Scientist: The target is the bacterial tRNA threonylcarbamoyladenosine biosynthesis protein TsaE: MIEIHGLDEMERFGTSLASKLSAGDVLLLEGDLGAGKTTLSQKIGAALGVKRNINSPTFNIIKSYNGDTLKFHHMDCYRLEESDEDLGFEEYFNDEAVTVIEWSRFIKDYLPPTYMVIHIQVESETARQITLEAQGTHYEQIKESLLNELSTD

The starting minibinder is: HLSEEQRKRDWKITLRYYKRVKRLRRRATREAKARGSKGPDKERDEEIDDQLQDILDAMEEAFIAYLAGKLTYEQLIAILEALEALAKALVAQ

The predicted pose of the binder on its target:
């Protein structure tokens, strides 16, 4: 468990996480509306070197950017609730890219076999708790590294 | 002002333009990878790719403005056609 107090600590978390990511990595962001999913997505993208403003997709689900060495795919699947149209999700997962997905339950049939889940729970107006679910050795090593670096014990 | 059926139909029309630009973008990416672009050429390819994302964002914004009553249907279509033409021009350079 990682405690986040304010935007600066969210930025440190996003930067540390981004430094451990590799091509093909998929992160699922879970949390209620307003929990900070889009903020974390922006911090991860910025830490990967994306120069453009990263804005949550409103209708078109997927936005893609170039970072320093990796592409960054930002998916917000909220509006797919009433649509099952395949927007080419698999092609994005095969890119030399990091993919961050908000509201992934609406595309569960298209997800790759493994991914990391980042749960953001609201504790107060300025505080969040982050928990990590990792599948497989690669994501477990990322989780362990983040907890060793950022955990407040 | 707009019925739910009208919004869904007009979204599907908008999505058609969006998908054509996405296809142009993916093909341009594959061609750049096949060329093995490096240094300034790679930076140029990536800038064009980022500009294609800007075009896709503008299509989304045009549809939002249409739903808000700030554009007529004809204005929406004209903007989408112009944005697609711009995407084609970017890929051709």
């Amino acid at each position: 468990m990682i405690e986040i107090h304010g935007l600066d600590e969210m930025e440190r978390f996003g930067t540390s996480l981004a430094s451990k990511l590799s091509a093909g990595d998929v992160l699922l962001l879970e949390g209620d509306l307003g929990a900070g999913k889009t903020t974390l997505s922006q911090k991860i993208g910025a830490a990967l070197g994306v120069k453009r403003n990263i804005n949550s997709p409103t209708f078109n689900i997927i936005k893609s950017y170039n970072g320093d060495t990796l592409k960054f795919h930002h998916m917000d699947c909220y509006r797919l609730e009433e649509s099952d149209e395949d927007l080419g999700f698999e092609e994005y997962f095969n890119d030399e890219a990091v993919t961050v997905i908000e509201w992934s339950r609406f595309i569960k049939d298209y997800l790759p076999p493994t991914y990391m889940v980042i749960h953001i729970q609201v504790e107060s107006e300025t505080a969040r708790q982050i928990t990590l679910e990792a599948q497989g050795t690669h994501y477990e090593q990322i989780k362990e590294s983040l907890l060793n670096e950022l955990s407040t014990d | 002002h707009l019925s739910e059926e009208q919004r869904k139909r007009d979204w599907k029309i908008t999505l058609r333009y969006y998908k054509r630009v996405k296809r142009l973008r993916r093909r341009a990416t594959r061609e750049a990878k096949a060329r093995g672009s490096k240094g300034p050429d790679k930076e140029r390819d990536e800038e064009i790719d980022d500009q294609l994302q800007d075009i896709l964002d503008a299509m989304e914004e045009a549809f939002i403005a249409y739903l808000a009553g700030k554009l007529t249907y004809e204005q929406l279509i004209a903007i989408l056609e112009a944005l697609e033409a711009l995407a084609k021009a970017l890929v051709a350079q």

All structures and binding effects here are computed estimates, untested by experiment.

Is predicted binding lower or higher after Glu46Trp in the binder?

Colleague: Much lower. Glu46, on the binder's second helix, rests against target Asn66 and hydrogen-bonds to it through its own backbone. The mutant has no reliably modelled placement, so trouble fitting the bulky indole is only a guess.

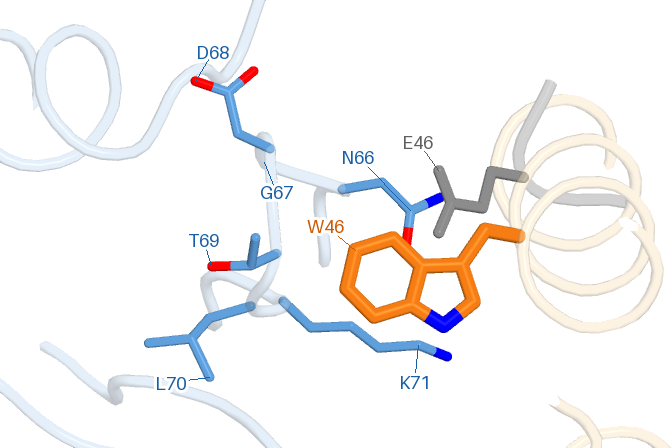
Glu46Trp near target Asn66, Gly67 and Asp68, with the old side chain gray, the new one orange and target residues blue. Only one of the repeated predictions is pictured each time, with dashes for its possible hydrogen bonds; the text goes by what most predictions agree on, which may be fewer bonds.

Scientist: What do Trp11Tyr, Glu47Leu and Asp50His together do to affinity?

Colleague: They lower predicted affinity sharply. In the starting design, still our reference, Trp11 lies against target Phe59, Glu47 forms a salt bridge with target Arg52, and Asp50 touches that arginine and hydrogen-bonds to target Asn66. Removing two acids near an arginine could hurt, but there is no dependable mutant complex to inspect.

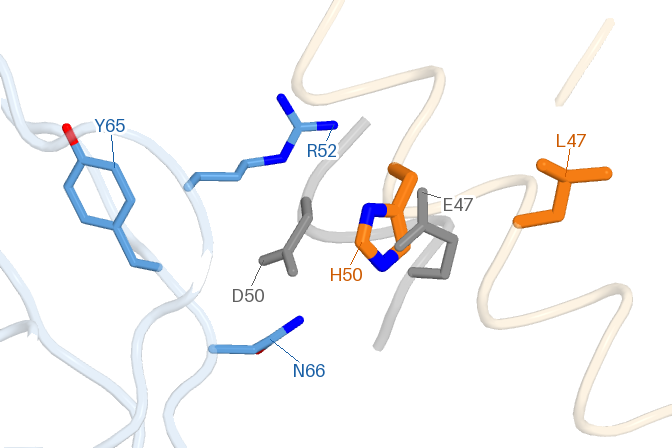
Asp50His and Glu47Leu beside target Arg52, Tyr65 and Asn66.

Scientist: Does Asp50Thr alone cost us any binding?

Colleague: Yes, the predicted loss is large, and no convincing bound arrangement emerges. Neutral, branched threonine probably cannot reproduce aspartate's hydrogen bonds to the backbone and side chain of target Asn66, or complement the charge of target Arg52.

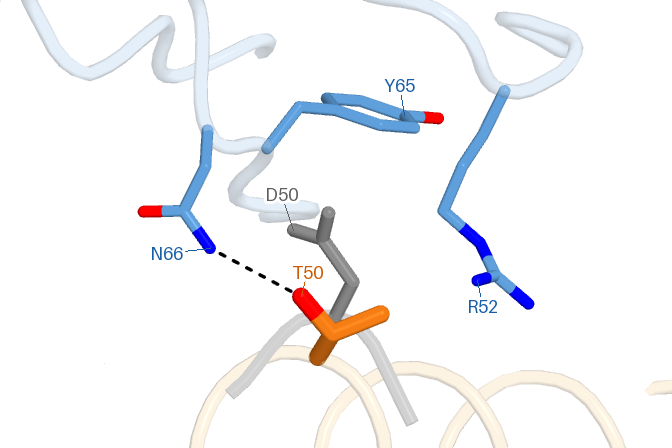
Asp50Thr beside target Arg52, Tyr65 and Asn66.

Scientist: With Lys22Met, Thr29Ser and Glu60Asp, would the complex be more or less stable?

Colleague: Far more stable in the prediction, so this mutant becomes the reference. Met22 trades lysine's hydrogen bond to target Tyr92 for packing against it. Ser29 hydrogen-bonds to target Lys71, which threonine only grazes. Asp60 gives up glutamate's salt bridge to target Lys63 and its bond to the target's Thr58 backbone, and now bonds to the Thr58 side chain and the backbone of both Phe59 and Asn60. The shorter acid may fit that loop better, though no single mutation can take the credit.

Elsewhere, binder Trp11 gains a hydrogen bond to the target's Phe59 backbone, while binder Glu47 loses its salt bridge.

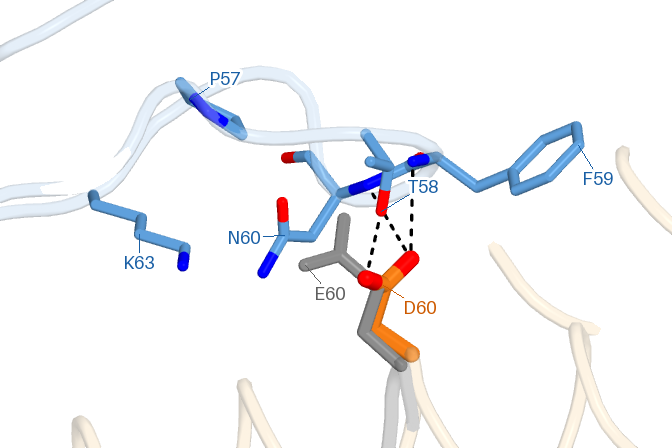
Glu60Asp with target Thr58, Phe59, Asn60 and Lys63.

Scientist: What's the binding outcome of Arg25Met on this new reference?

Colleague: No meaningful shift is predicted, so Arg25 stays. Its hydrogen bond to the backbone of target Ser64 gives way to a glancing contact from methionine. Binder Arg26 gains a hydrogen bond to target Tyr92 and binder Arg30 a salt bridge to target Glu91, which may compensate.

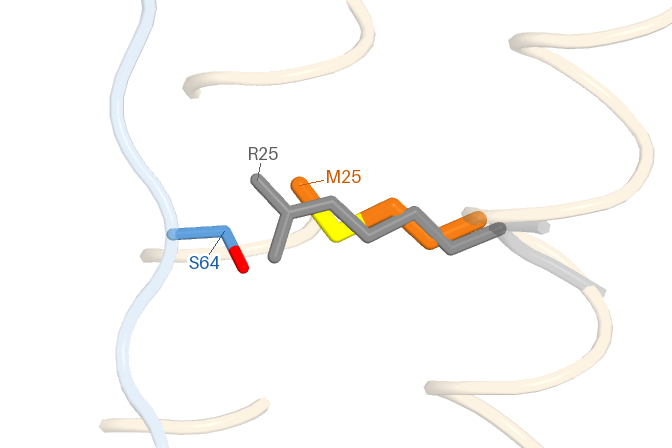
Arg25Met next to target Ser64.

Scientist: Is binding lower or higher after Asp60Val?

Colleague: Much lower, by prediction, with no trustworthy docked structure. Valine's side chain cannot hydrogen-bond, so the likely cause is losing aspartate's bonds to the target loop from Thr58 to Asn60.

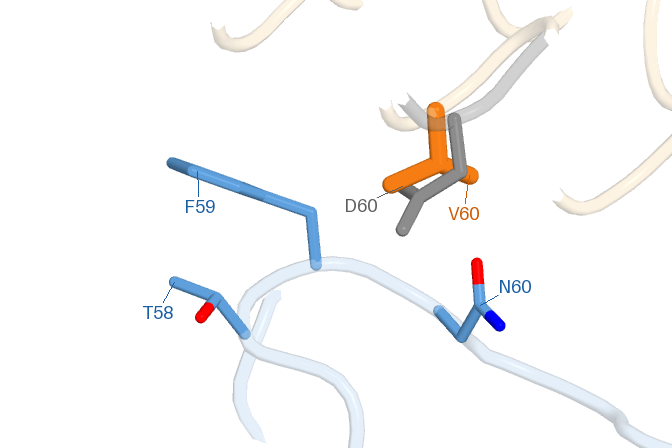
Asp60Val with target Thr58, Phe59 and Asn60.

Scientist: What does Glu46Arg do to affinity?

Colleague: Nothing meaningful; predicted affinity holds steady and we keep Glu46. Arginine still rests on target Asn66 and adds a hydrogen bond to the backbone of target Gly67. Since reversing the charge is tolerated, tryptophan's problem here is more plausibly its rigid bulk.

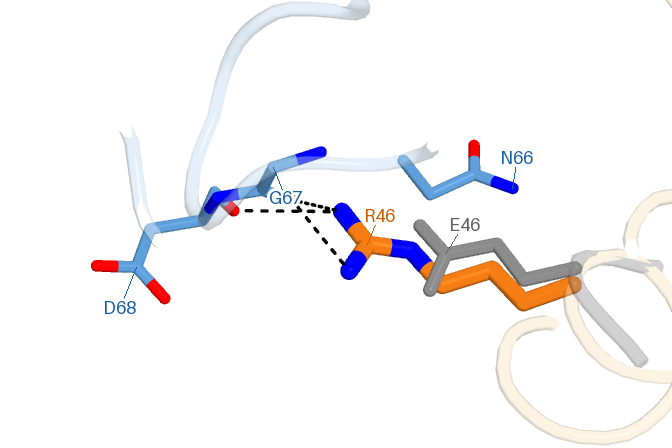
Glu46Arg beside target Asn66, Gly67 and Asp68.

Scientist: Do Glu46Leu, Gln53Glu and Asp60Ser cost us anything?

Colleague: Yes, a great deal of predicted binding. Leu46 keeps the contact with target Asn66, but Glu53 loses glutamine's hydrogen bond to the target's Ser64 backbone, while touching target Arg52 and Lys63. Ser60 bonds only to target Asn60, and binder Trp11 loses its bond to target Phe59. A weakened hold on that loop would agree with the valine result, although Gln53Glu may contribute too.

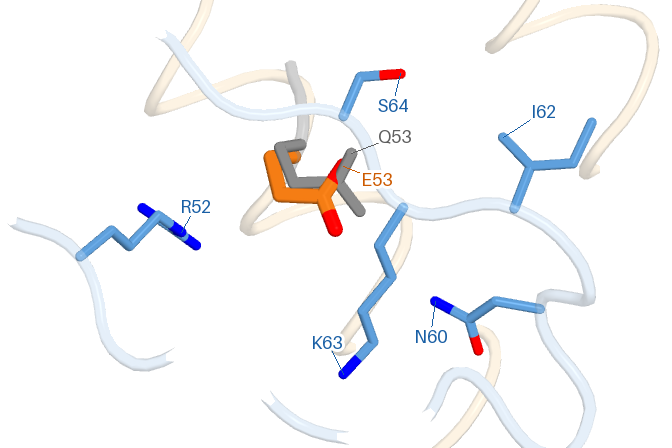
Gln53Glu among target Arg52, Lys63 and Ser64.

Scientist: Would Leu15Val, Met22Phe and Ile64Phe make the complex more or less stable?

Colleague: Less stable, as modelled. The smaller Val15 retains target Glu85 but no longer reaches target Leu87. Phe22 lies against that leucine instead of target Tyr92, and Phe64 meets target Phe59 as isoleucine does. Binder Tyr18 also loses its hydrogen bonds to the target backbone at Asn60 and Ile62. The reshaped hydrophobic surface may fit less well, and the reference stands.

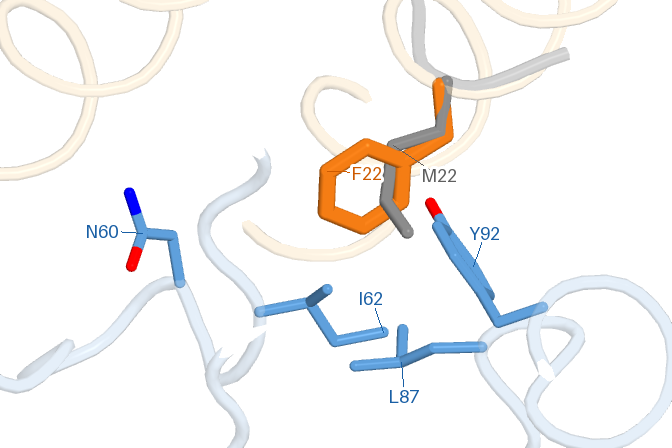
Met22Phe with target Asn60, Ile62, Leu87 and Tyr92.

Scientist: What's the binding outcome of Tyr18Met?

Colleague: A predicted improvement, making this the reference. Methionine gives up tyrosine's hydrogen bonds to the target backbone, keeps contact with target Asn60 and adds packing against target Phe59. A flexible nonpolar chain may suit that spot better than a rigid phenol. Binder Arg26 also gains a bond to the backbone of target Leu87, while binder Met22 loses close contact with target Tyr92.

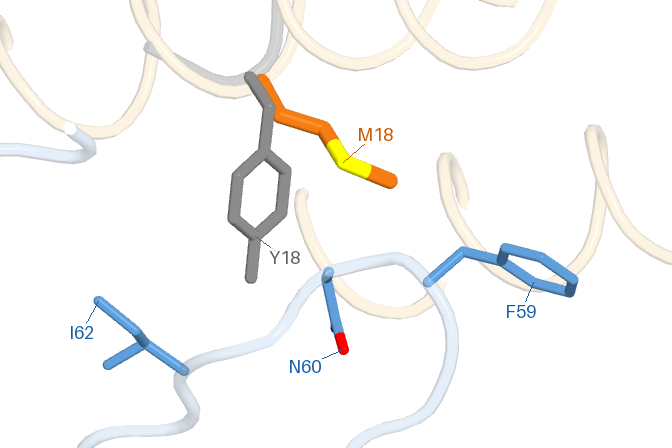
Tyr18Met beside target Phe59, Asn60 and Ile62.

Scientist: Is binding lower or higher after Trp11Tyr alone?

Colleague: Neither; it is predicted to be essentially the same, and Trp11 stays. On the target, tyrosine keeps the Phe59 backbone bond and the packing against Phe59, Arg79 and Ser83, but loses Ile61 and Leu80. A smaller aromatic that can still donate a hydrogen bond seems sufficient.

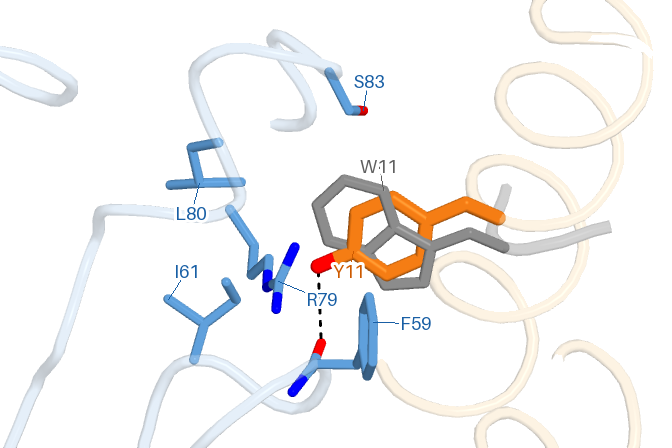
Trp11Tyr among target Phe59, Ile61, Arg79, Leu80 and Ser83.

Scientist: What does Lys12Tyr do to affinity?

Colleague: Computed affinity holds steady, so it isn't adopted. Lysine only brushes target Glu85, whereas tyrosine hydrogen-bonds to target Ser83. That gain may be offset because binder Lys8 loses its salt bridge to target Glu82, and binder Leu15 its contact with target Glu85.

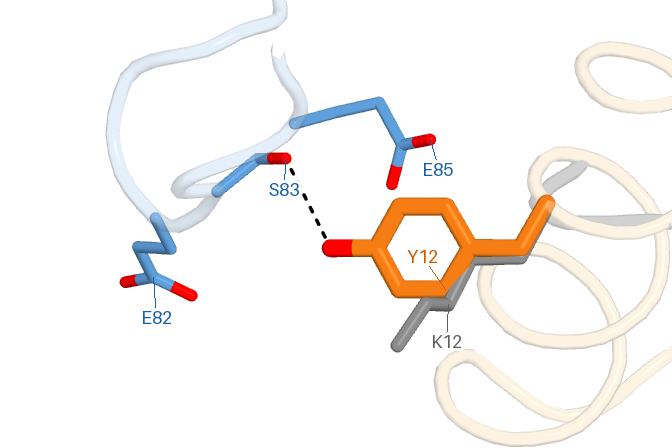
Lys12Tyr near target Glu82, Ser83 and Glu85.

Scientist: Does Lys12Phe cost us any binding?

Colleague: No cost is predicted, and no gain, so Lys12 remains. The ring settles against target Ser83 and Glu85, but the same contacts from binder Lys8 and Leu15 disappear, as does binder Asp57's bond to target Asn60. Both aromatics appear simply to exchange one interaction for another.

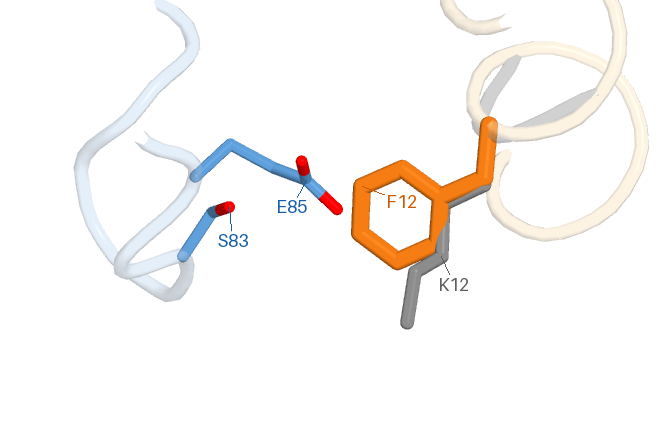
Lys12Phe near target Ser83 and Glu85.

Scientist: If Met22Ile, Glu46Asp and Asp49Ser go in, is the complex more or less stable?

Colleague: It is expected to be less stable. Ile22, like the reference's methionine, makes only faint contact, and Asp46 stays on target Asn66, adding a bond through its own backbone. Ser49 loses aspartate's hydrogen bond to that asparagine, and binder Met18 no longer packs against target Phe59. Either loss could matter, but this mutant cannot separate them.

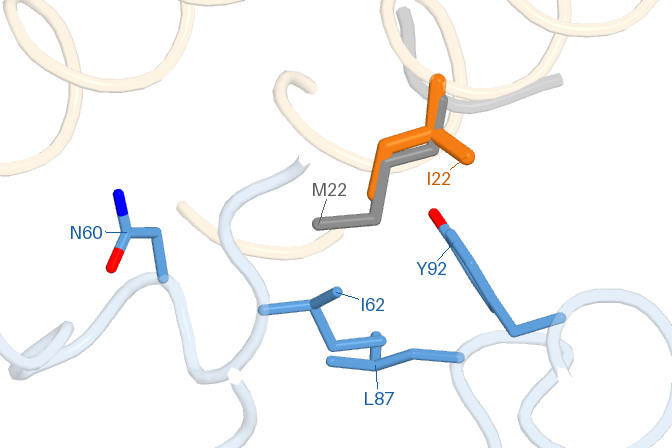
Met22Ile with target Asn60, Ile62, Leu87 and Tyr92.

Scientist: What's the binding outcome of Trp11Phe, Arg30Tyr and Asp54Gln?

Colleague: A predicted reduction. Phe11 still touches target Phe59 and Arg79, but lacks the donor that lets tryptophan or tyrosine bond to the Phe59 backbone. Neutral Gln54 forfeits the salt bridge to target Arg52. Those look more important than Tyr30 losing arginine's marginal contact with target Glu91, though none is isolated.

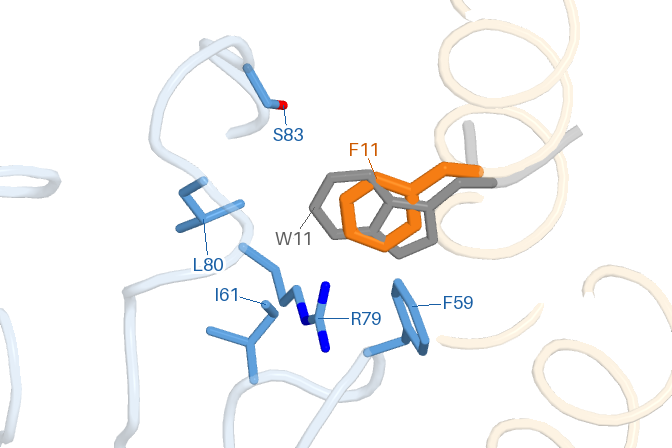
Trp11Phe among target Phe59, Ile61, Arg79, Leu80 and Ser83.

Scientist: Is binding lower or higher after Glu4Gln, Leu15Arg and Asp60Pro?

Colleague: Predicted binding is far lower, and the binder's placement is uncertain. In the reference, Glu4 sits near the like-charged target Glu82, and Leu15 lies against target Glu85. Gln4 and Arg15 might seem suited to those acids, but proline removes Asp60's side-chain hydrogen bonds and may distort the second helix. That is a plausible cause, though unproven.

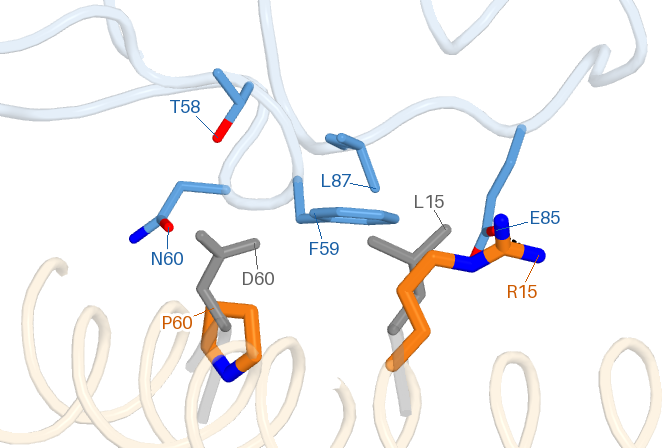
Asp60Pro and Leu15Arg with target Thr58, Phe59, Asn60, Glu85 and Leu87.

Scientist: Which design comes out best overall?

Colleague: The one carrying Tyr18Met, Lys22Met, Thr29Ser and Glu60Asp. It has a confidently modelled interface and is predicted to bind far better than the start: HLSEEQRKRDWKITLRYMKRVMRLRRRASREAKARGSKGPDKERDEEIDDQLQDILDAMDEAFIAYLAGKLTYEQLIAILEALEALAKALVAQ

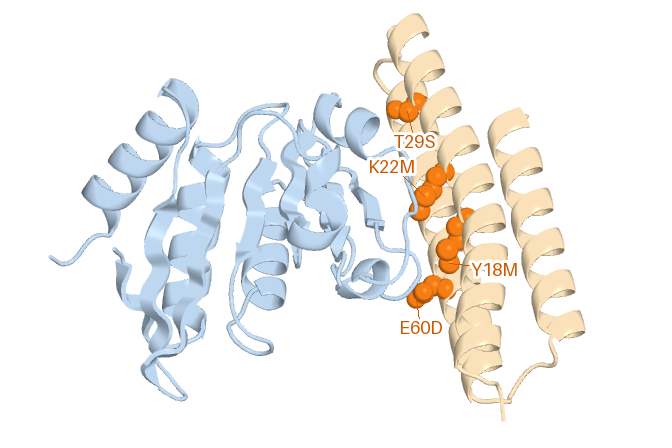
The whole final complex, with the target pale blue, the binder pale orange and the mutated side chains as orange spheres.

Scientist: So what does this target want from a binder?

Colleague: The predictions favor a close fit around the target loop from Thr58 to Asn60. On the binder, that means aspartate at 60 for hydrogen bonding, methionine at 18 for packing, and an aromatic hydrogen-bond donor at 11, with hydrophobic Phe63, Ile64 and Leu67 against the target's Phe59.

They also favor keeping binder Asp50 by target Arg52 and Asn66. Binder Asp49, Gln53 and Asp54 extend that polar patch, and Met22 and Ser29 look worth retaining, although the evidence for these comes only from combined mutations.

The changes to avoid are valine at 60, threonine at 50 and tryptophan at 46, and probably serine or proline at 60. Aromatics at 12, methionine at 25 and arginine at 46 are tolerated but bring no predicted gain, so a new contact is worth judging alongside what its neighbors lose.